# Side-chain replacements in a minibinder against a DinB-like protein

The target is a DinB-like domain-containing protein from an Anaerolineales bacterium.

Target sequence: MESLSIFQGNRGYIERVIGSLSDEQMLAMSDGFDNNIAWNLGHLIVVQQSLIYRLSGLDTLTSRTHVAQFSPGTSPADWKKSPNMAELRSLLTESTKKATADAQARVFETAVYTPYTTTTNFDLPTFADAINFNLYHEGLHFGAIMALRNLVK

Starting binder: MELTREEIEEKFERLVRQVREIKDLAKAFQLFARDAYGIFQQLLRATGSTKEAGEFYNRLLRKFDI

Backbone model:
């Protein structure tokens, strides 16, 4: 499936960039931003799990803590505890592996998708729309990671 | 070289629209990874302030987030 191949490739780029960064760099707050690299990473993972799994009535890999830290509208300023960075890095790899395996096993074809409209008025009436939006959204937040990486050096 | 804030915002909006309308999923991610970074660099030059560039870029991200 072309969308799966693109997802895997994009996740590979994300992993390469993240792998070059220390936990300190990922958690650093830069002037003007109300988020950091760790937040953008956690956010793209939480949203991928929500769009692809939760909207399909399937269990997610993300915990209640992940959702509390990284959901839309959250910020590092509101964190009561710093994210577990080893867990977050592992979740990137694990979410990629699971989505790949489930797509190959055709898990999503028998699931019941719930149409969704984002708070910014993107309509996602079908599962294919959720896939396309997720590819867009991961790119949006990876762009933010690349901008922040320039600042944390 | 001397893009205004309004021109930079419009450039970002065009990037988002282009990505959503292309239907070429292979291009969407790379456009953001390359062009969003370039847009942030332009904001740094236009404002001369990391704080202002960050605040402006952050507003753009929120406008097109989930």
């Amino acid at each position: 499936m072309e969308s799966l191949s693109i997802f895997q490739g994009n996740r590979g780029y994300i992993e390469r960039v993240i792998g070059s960064l220390s936990d300190e760099q990922m958690l650093a707050m830069s002037d003007g931003f109300d988020n950091n690299i760790a937040w953008n990473l956690g956010h793209l993972i939480v949203v991928q799990q929500s769009l692809i799994y939760r909207l399909s009535g399937l269990d997610t890999l993300t915990s209640r803590t992940h959702v509390a830290q990284f959901s839309p509208g959250t910020s590092p300023a509101d964190w009561k505890k710093s994210p577990n960075m080893a867990e977050l890095r592992s979740l990137l790899t694990e979410s990629t592996k699971k989505a790949t395996a489930d797509a190959q096993a055709r898990v999503f074809e028998t699931a019941v998708y719930t149409p969704y409209t984002t708070t910014t008025n993107f309509d996602l009436p079908t599962f294919a729309d959720a896939i396309n939006f997720n590819l867009y959204h991961e790119g949006l937040h990876f762009g933010a990671i690349m901008a922040l990486r320039n600042l944390v050096k | 070289m001397e893009l205004t804030r309004e021109e930079i915002e419009e450039k970002f909006e065009r990037l988002v629209r282009q990505v959503r309308e292309i239907k070429d999923l292979a291009k969407a991610f790379q456009l953001f990874a390359r062009d969003a970074y370039g847009i942030f660099q332009q904001l740094l030059r236009a404002t001369g302030s990391t704080k202002e560039a960050g605040e402006f870029y952050n507003r753009l991200l929120r406008k097109f987030d989930i």

Nothing here is measured at the bench: every structure and every change in binding is a model's prediction.

## Variant 1: Phe29Ala, Tyr57Trp, Asp65Glu

These replacements bring a large predicted loss, and the binder cannot be placed reliably. In the parent, here the starting design, Phe29 lies against target Tyr13, Ile14 and Phe142, Tyr57 meets target Phe33, and Asp65 hydrogen-bonds to target His43, His137 and His141. Alanine removes a ring, tryptophan enlarges one, and glutamate may overreach the histidines.

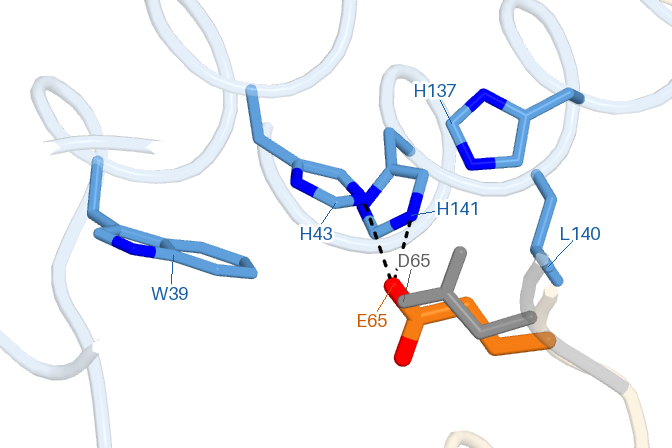
Asp65Glu near target His43, His137 and His141, with the old side chain gray, the new one orange and target residues blue. These views use one predicted model apiece and draw its polar contacts as dashes; the text follows the consensus of the predictions, so the two can differ.

## Variant 2: Phe29Leu, Arg62Tyr, Asp65Lys

By the model, this variant is far less likely to bind, and its position is uncertain. Tyrosine cannot keep the salt bridge from binder Arg62 to target Asp34, lysine reverses the charge facing the target histidines, and leucine offers less surface than phenylalanine. Any of these could contribute.

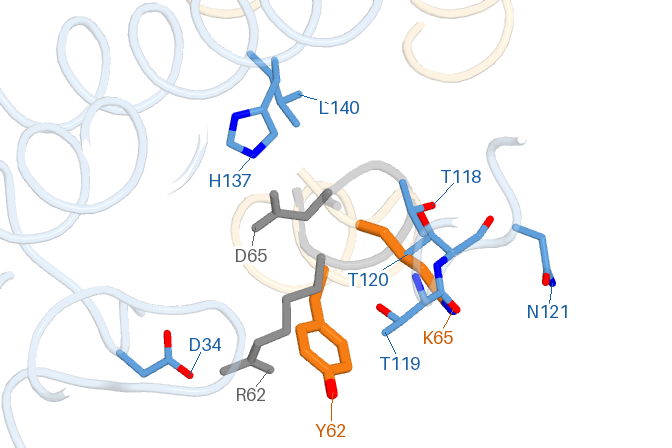
Asp65Lys and Arg62Tyr, overlaid on the parent's pose, with target Asp34, Thr120 and His137.

## Variant 3: Leu25His, Phe32Leu, Asn58Leu

A large predicted loss follows, with no dependable complex to inspect. Histidine brings polarity where binder Leu25 touches target Ile6 and Leu135. The binder also gives up Phe32's ring against target Tyr136 and Leu140, and Asn58's hydrogen bonds to target Asp34 and Asn35.

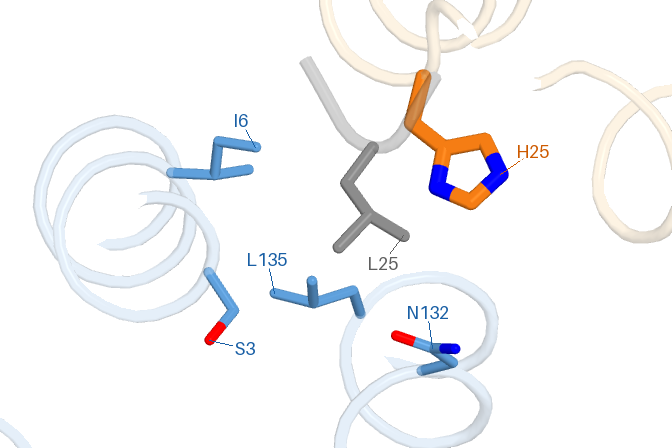
Leu25His, overlaid on the parent's pose, with target Ile6, Asn132 and Leu135.

## Variant 4: Asn58Val, Leu61Gly, Phe64Leu

Together these make binding much less likely in the model, which finds no convincing arrangement. Valine lacks binder Asn58's hydrogen-bonding amide. Glycine removes the side chain covering target Leu140 and Ala144 and may loosen the binder's third helix. Binder Phe64 has a backbone hydrogen bond to target Tyr136, so its replacement is harder to interpret.

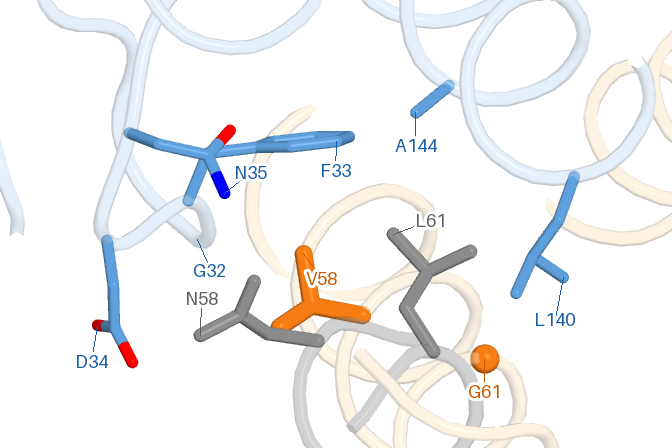
Asn58Val and Leu61Gly with target Asp34, Asn35, Leu140 and Ala144.

## Variant 5: Leu25Phe, Phe29Trp, Glu55Asp

The predicted loss is large, and the docking is unresolved. Binder positions 25 and 29 sit one turn apart on the second helix, both facing target helices, so enlarging both may crowd the interface. Aspartate shortens the binder side chain beside target Gly32.

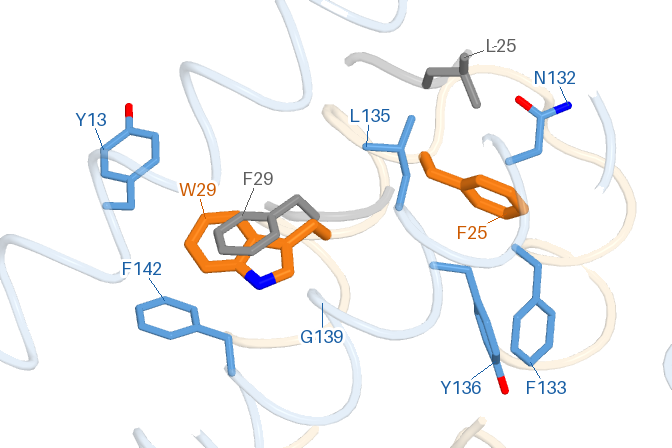
Phe29Trp and Leu25Phe, overlaid on the parent's pose, with target Tyr13, Leu135 and Phe142.

## Variant 6: Ala26Trp, Phe29Asn, Thr50Tyr

The model makes this combination far less likely to bind and cannot settle its placement. Tryptophan may not fit where binder Ala26 meets target Ile6, and asparagine is small and polar for Phe29's largely hydrophobic site. The parent's Thr50 only grazes the target.

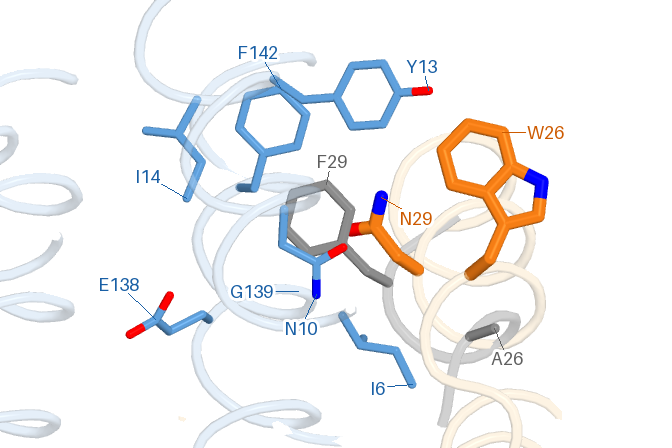
Phe29Asn and Ala26Trp, overlaid on the parent's pose, with target Ile6, Tyr13 and Phe142.

## Variant 7: Arg20Lys, Ala33Ile, Asp65Tyr

This set gives a large predicted loss and no trustworthy geometry. Tyrosine puts a neutral ring where a compact carboxylate meets the target histidines. Isoleucine adds branching against target Phe142, while lysine lacks the flat guanidinium that may suit target Phe122 and Tyr136.

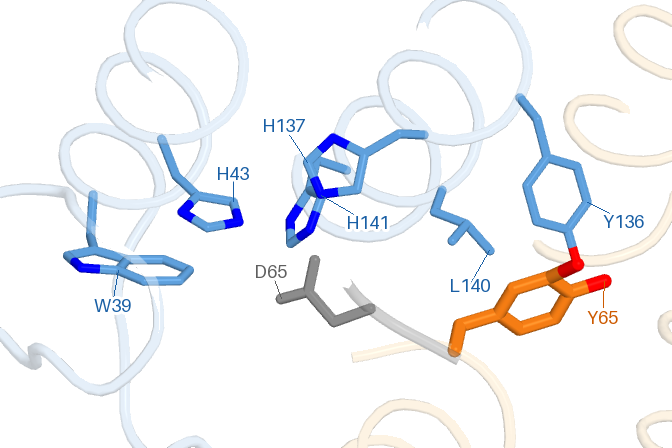
Asp65Tyr with target His43, His137 and His141.

## Variant 8: Phe40Ile, Thr50Ser, Ile66Leu

Predicted binding is essentially unchanged, so the parent stays. The binder shifts, however. Its terminal Ile66 had filled a pocket including target Val47, Leu51, Pro72 and Phe133; Leu66 instead touches target Tyr136 and offers its backbone to the three histidines. Binder Ile40 still meets target Phe33, and Ser50 hydrogen-bonds to target Asp31's backbone. The new contacts may offset the lost ones.

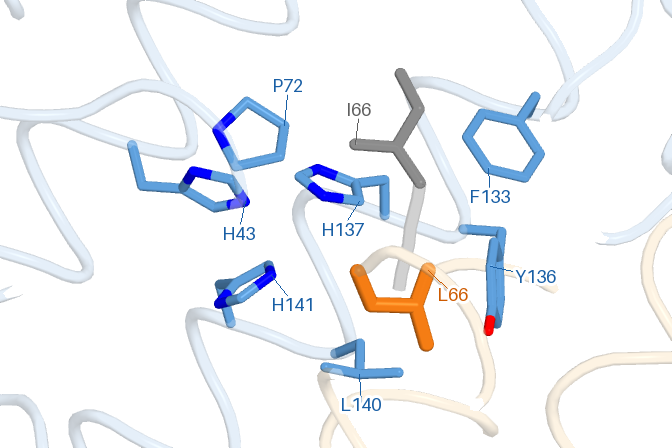
Ile66Leu with target His43, Tyr136, His137 and His141.

## Variant 9: Arg5Glu, Ile8Val, Thr50Lys

The result is a large predicted gain, and all three replacements enter the new parent. The contacts do not explain it. Binder positions 5 and 8 have no persistent contact with the target before or after, and Lys50, like threonine, only brushes target Asp31 and Leu151.

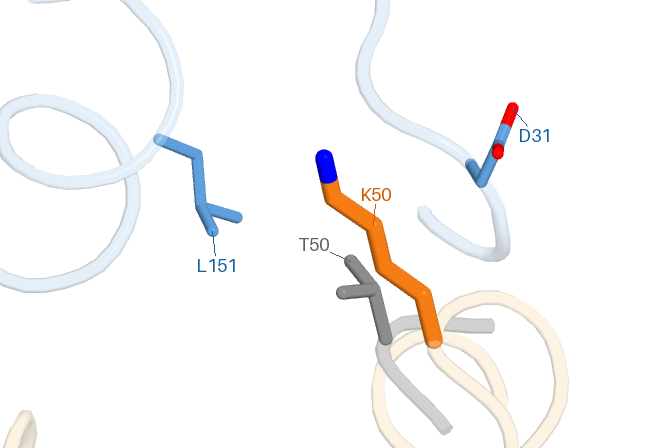
Thr50Lys with target Asp31 and Leu151.

## Variant 10: Phe29Asn, Phe40Met, Glu55Thr

Against the new parent, this is a predicted loss. Binder Asn29 touches target Ile6 and Leu135, leaving the site around target Tyr13 and Phe142. Met40 trades target Phe33 and Leu151 for Ala147, and Thr55 loses a backbone hydrogen bond to target Gly32. New hydrogen bonds elsewhere apparently do not compensate.

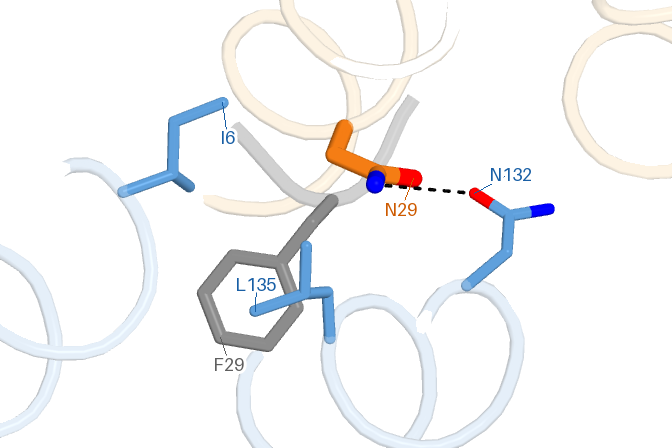
Phe29Asn, with the parent overlaid on the new pose, near target Ile6, Asn132 and Leu135.

## Variant 11: Leu25Gly, Phe32Leu, Ile66Asn

Binding becomes far less likely by the model, with no reliable placement. All three reduce the binder's hydrophobic surface: glycine beside target Leu135, leucine beside target Tyr136, and asparagine at the pocket containing target Val47 and Leu51.

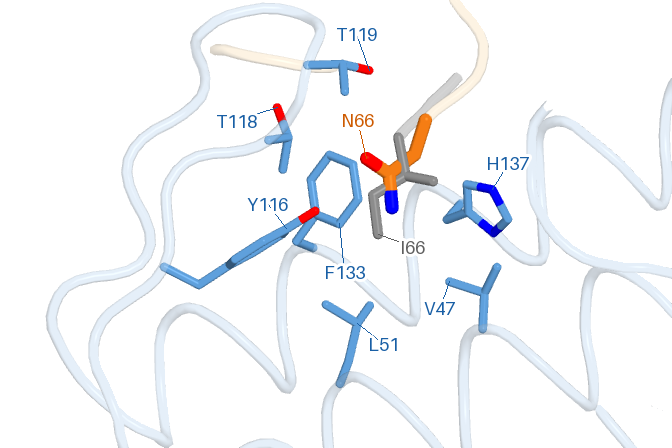
Ile66Asn with target Val47, Leu51 and Phe133.

## Variant 12: Gln30Glu, Gly54Ala, Ile66Asn

Here a large predicted loss leaves the complex poorly defined. Binder Gln30 has no lasting target contact, and Gly54 just skims target residues 31–33, where a methyl might crowd. Asparagine is a plausible cause, since burying an amide among hydrophobic groups costs hydrogen bonds to water.

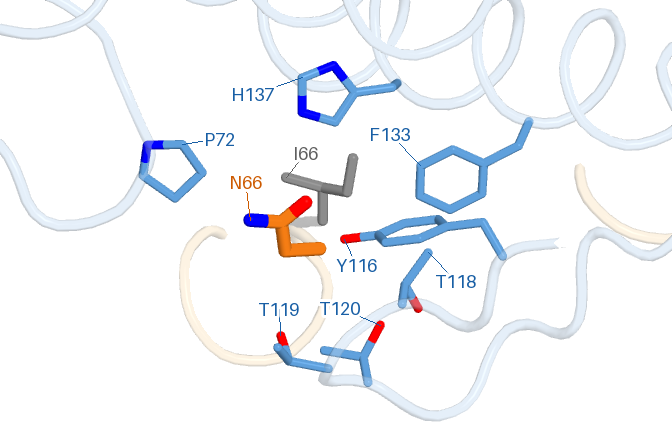
Ile66Asn with target Pro72, Tyr116 and Phe133.

## Variant 13: Leu25Gly, Phe32Leu, Arg34Phe

This variant is more likely to bind, by the model, and becomes the parent. Where binder Arg34 had no stable contact, Phe34 lies against target Tyr13, Phe142 and Met146, a patch suited to an aromatic ring. Binder Leu32 keeps phenylalanine's partners and Gly25's backbone hydrogen-bonds to target Asn132, although several first-helix contacts disappear.

Variant 11 shares the same parent, Leu25Gly and Phe32Leu. The opposite outcomes therefore trace to keeping Ile66, adding Phe34, or both.

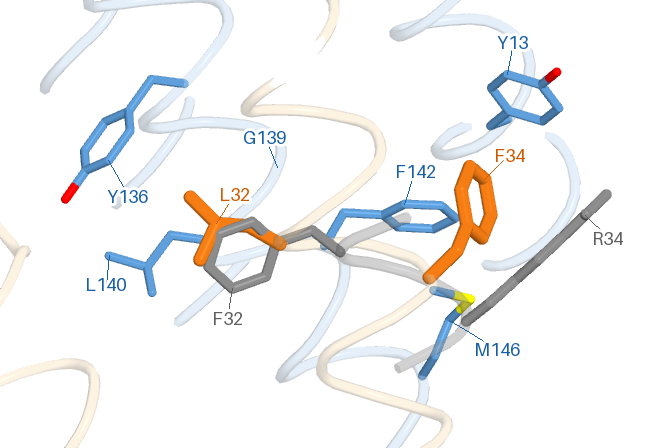
Phe32Leu and Arg34Phe with target Tyr13, Tyr136, Phe142 and Met146.

## Variant 14: Ala33Gly, Asn58Gln, Ile66Asn

The model predicts a large loss. Binder Asn66 still touches target Phe133 and His137 but leaves Val47, Leu51 and Pro72, and Gly33 no longer reaches target Phe142. Binder Gln58 gains contacts with target Phe33 and Asp34, seemingly too little to replace that packing.

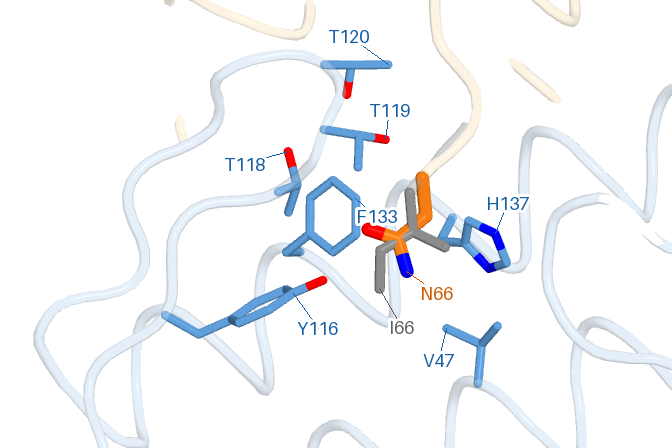
Ile66Asn with target Val47, Thr119, Phe133 and His137.

## Variant 15: Ala26Glu, Ala33Leu, Asn58Ala

These changes leave the modelled binder much less likely to bind. Its Leu33 touches target Phe142 but loses alanine's packing and backbone hydrogen bond with target Gly139, suggesting that bulk holds the helices apart. Binder Ala58 loses the hydrogen bond to target Gly32, while Glu26 still meets target Ile6.

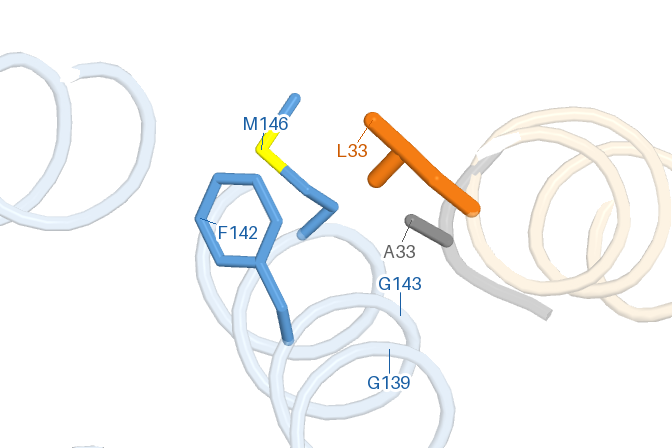
Ala33Leu with target Gly139, Phe142, Gly143 and Met146.

## Variant 16: Gly38Glu, Arg45Gln, Ile66Asn

A large predicted loss results. Binder positions 38 and 45 make no consistent target contact in either design, whereas Asn66 leaves the pocket and only grazes target Thr119 and Thr120. The vacated pocket is the likeliest explanation, though indirect effects of the other replacements remain possible.

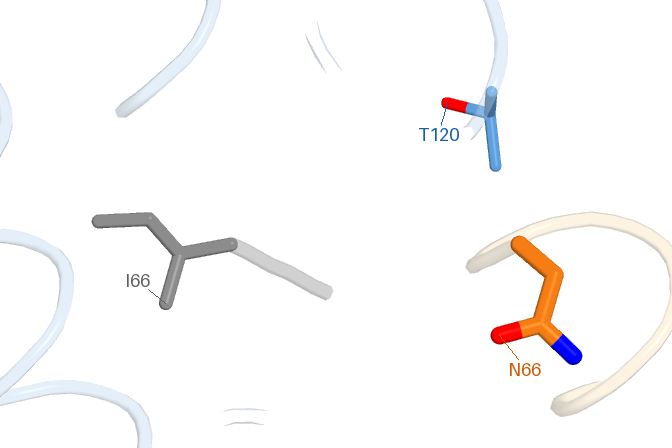
Ile66Asn near target Thr120, with the parent overlaid on the new pose.

## Variant 17: Phe34Leu, Glu55Lys, Ile66Val

The model rates binding far less likely. Binder Leu34 loses the ring's contacts, and Val66 keeps its backbone bonds to target Thr119 but no longer reaches target Leu51, Tyr116 or Thr118. Binder Lys55 gains a backbone bond to target Gly32. Reach appears to matter at 34 and 66, since both remain hydrophobic.

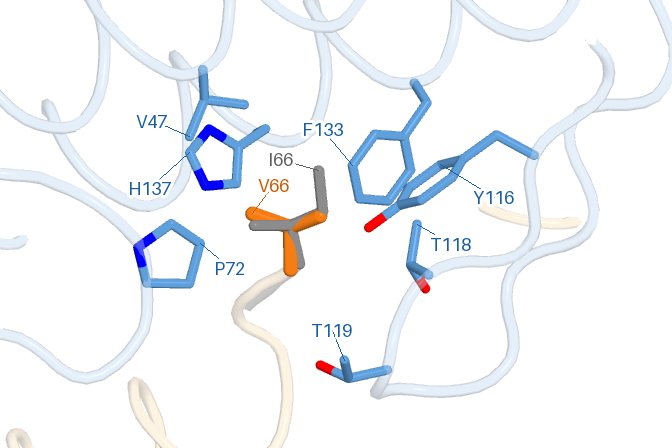
Ile66Val with target Val47, Pro72, Thr119 and Phe133.

## Variant 18: Phe34Met, Tyr37Gly, Lys50Val

This combination produces a large predicted loss, without a credible bound structure. It removes two binder rings that share target Met146, and glycine may also destabilize the second helix. Valine shortens binder Lys50, which in this parent rests on target Leu151. Their effects cannot be separated.

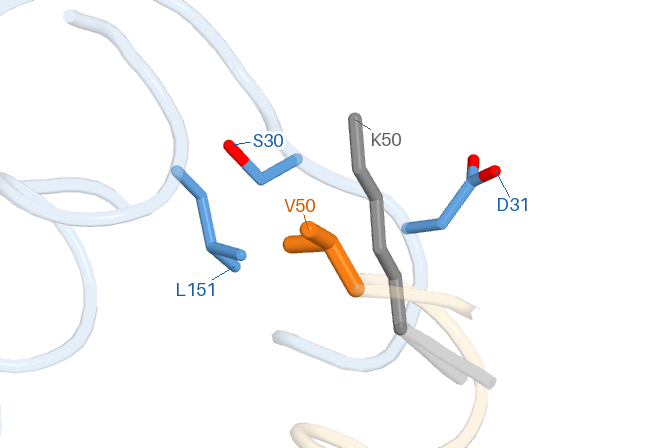
Lys50Val, overlaid on the parent's pose, with target Ser30, Asp31 and Leu151.

## The resulting design

Variant 13 is the best design, a large predicted gain over the start. It carries Arg5Glu, Ile8Val, Leu25Gly, Phe32Leu, Arg34Phe and Thr50Lys.

Final binder: MELTEEEVEEKFERLVRQVREIKDGAKAFQLLAFDAYGIFQQLLRATGSKKEAGEFYNRLLRKFDI

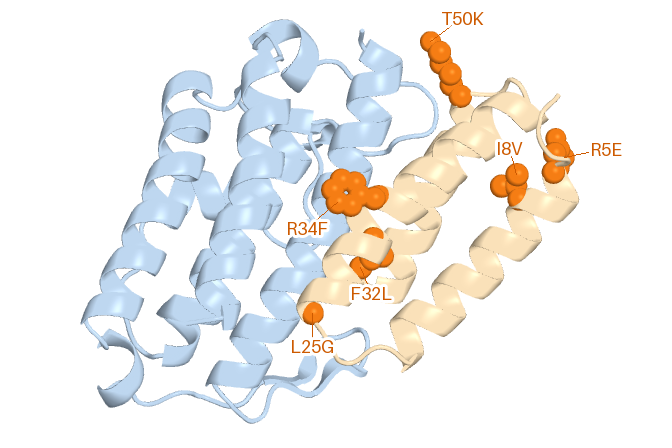
The final complex, with the target pale blue, the binder pale orange and side chains that differ from the start as orange spheres.

## What this target wants

Because the replacements come in groups, preferences at single positions are inferences.

On the binder's second helix, the predictions favor aromatic rings at 29 and 34 against target Tyr13 and Phe142, with Tyr37 and Phe40 extending the hydrophobic face toward target Ala147. Alanine suits the close approaches at binder positions 26 and 33, leucine suffices at 32, and glycine is tolerated at 25.

Toward the binder's C-terminus, they favor Tyr57 and a hydrogen-bonding Asn58 beside the target's Gly32–Phe33 loop, and hydrophobic Leu61 and Phe64 over target Leu140. Binder Asp65 supplies a short carboxylate for the target histidines, and Ile66 fills the neighboring hydrophobic pocket.

The predictions argue against asparagine or valine at binder position 66, larger side chains at 33 or 65, and replacing either Phe29 or Phe34.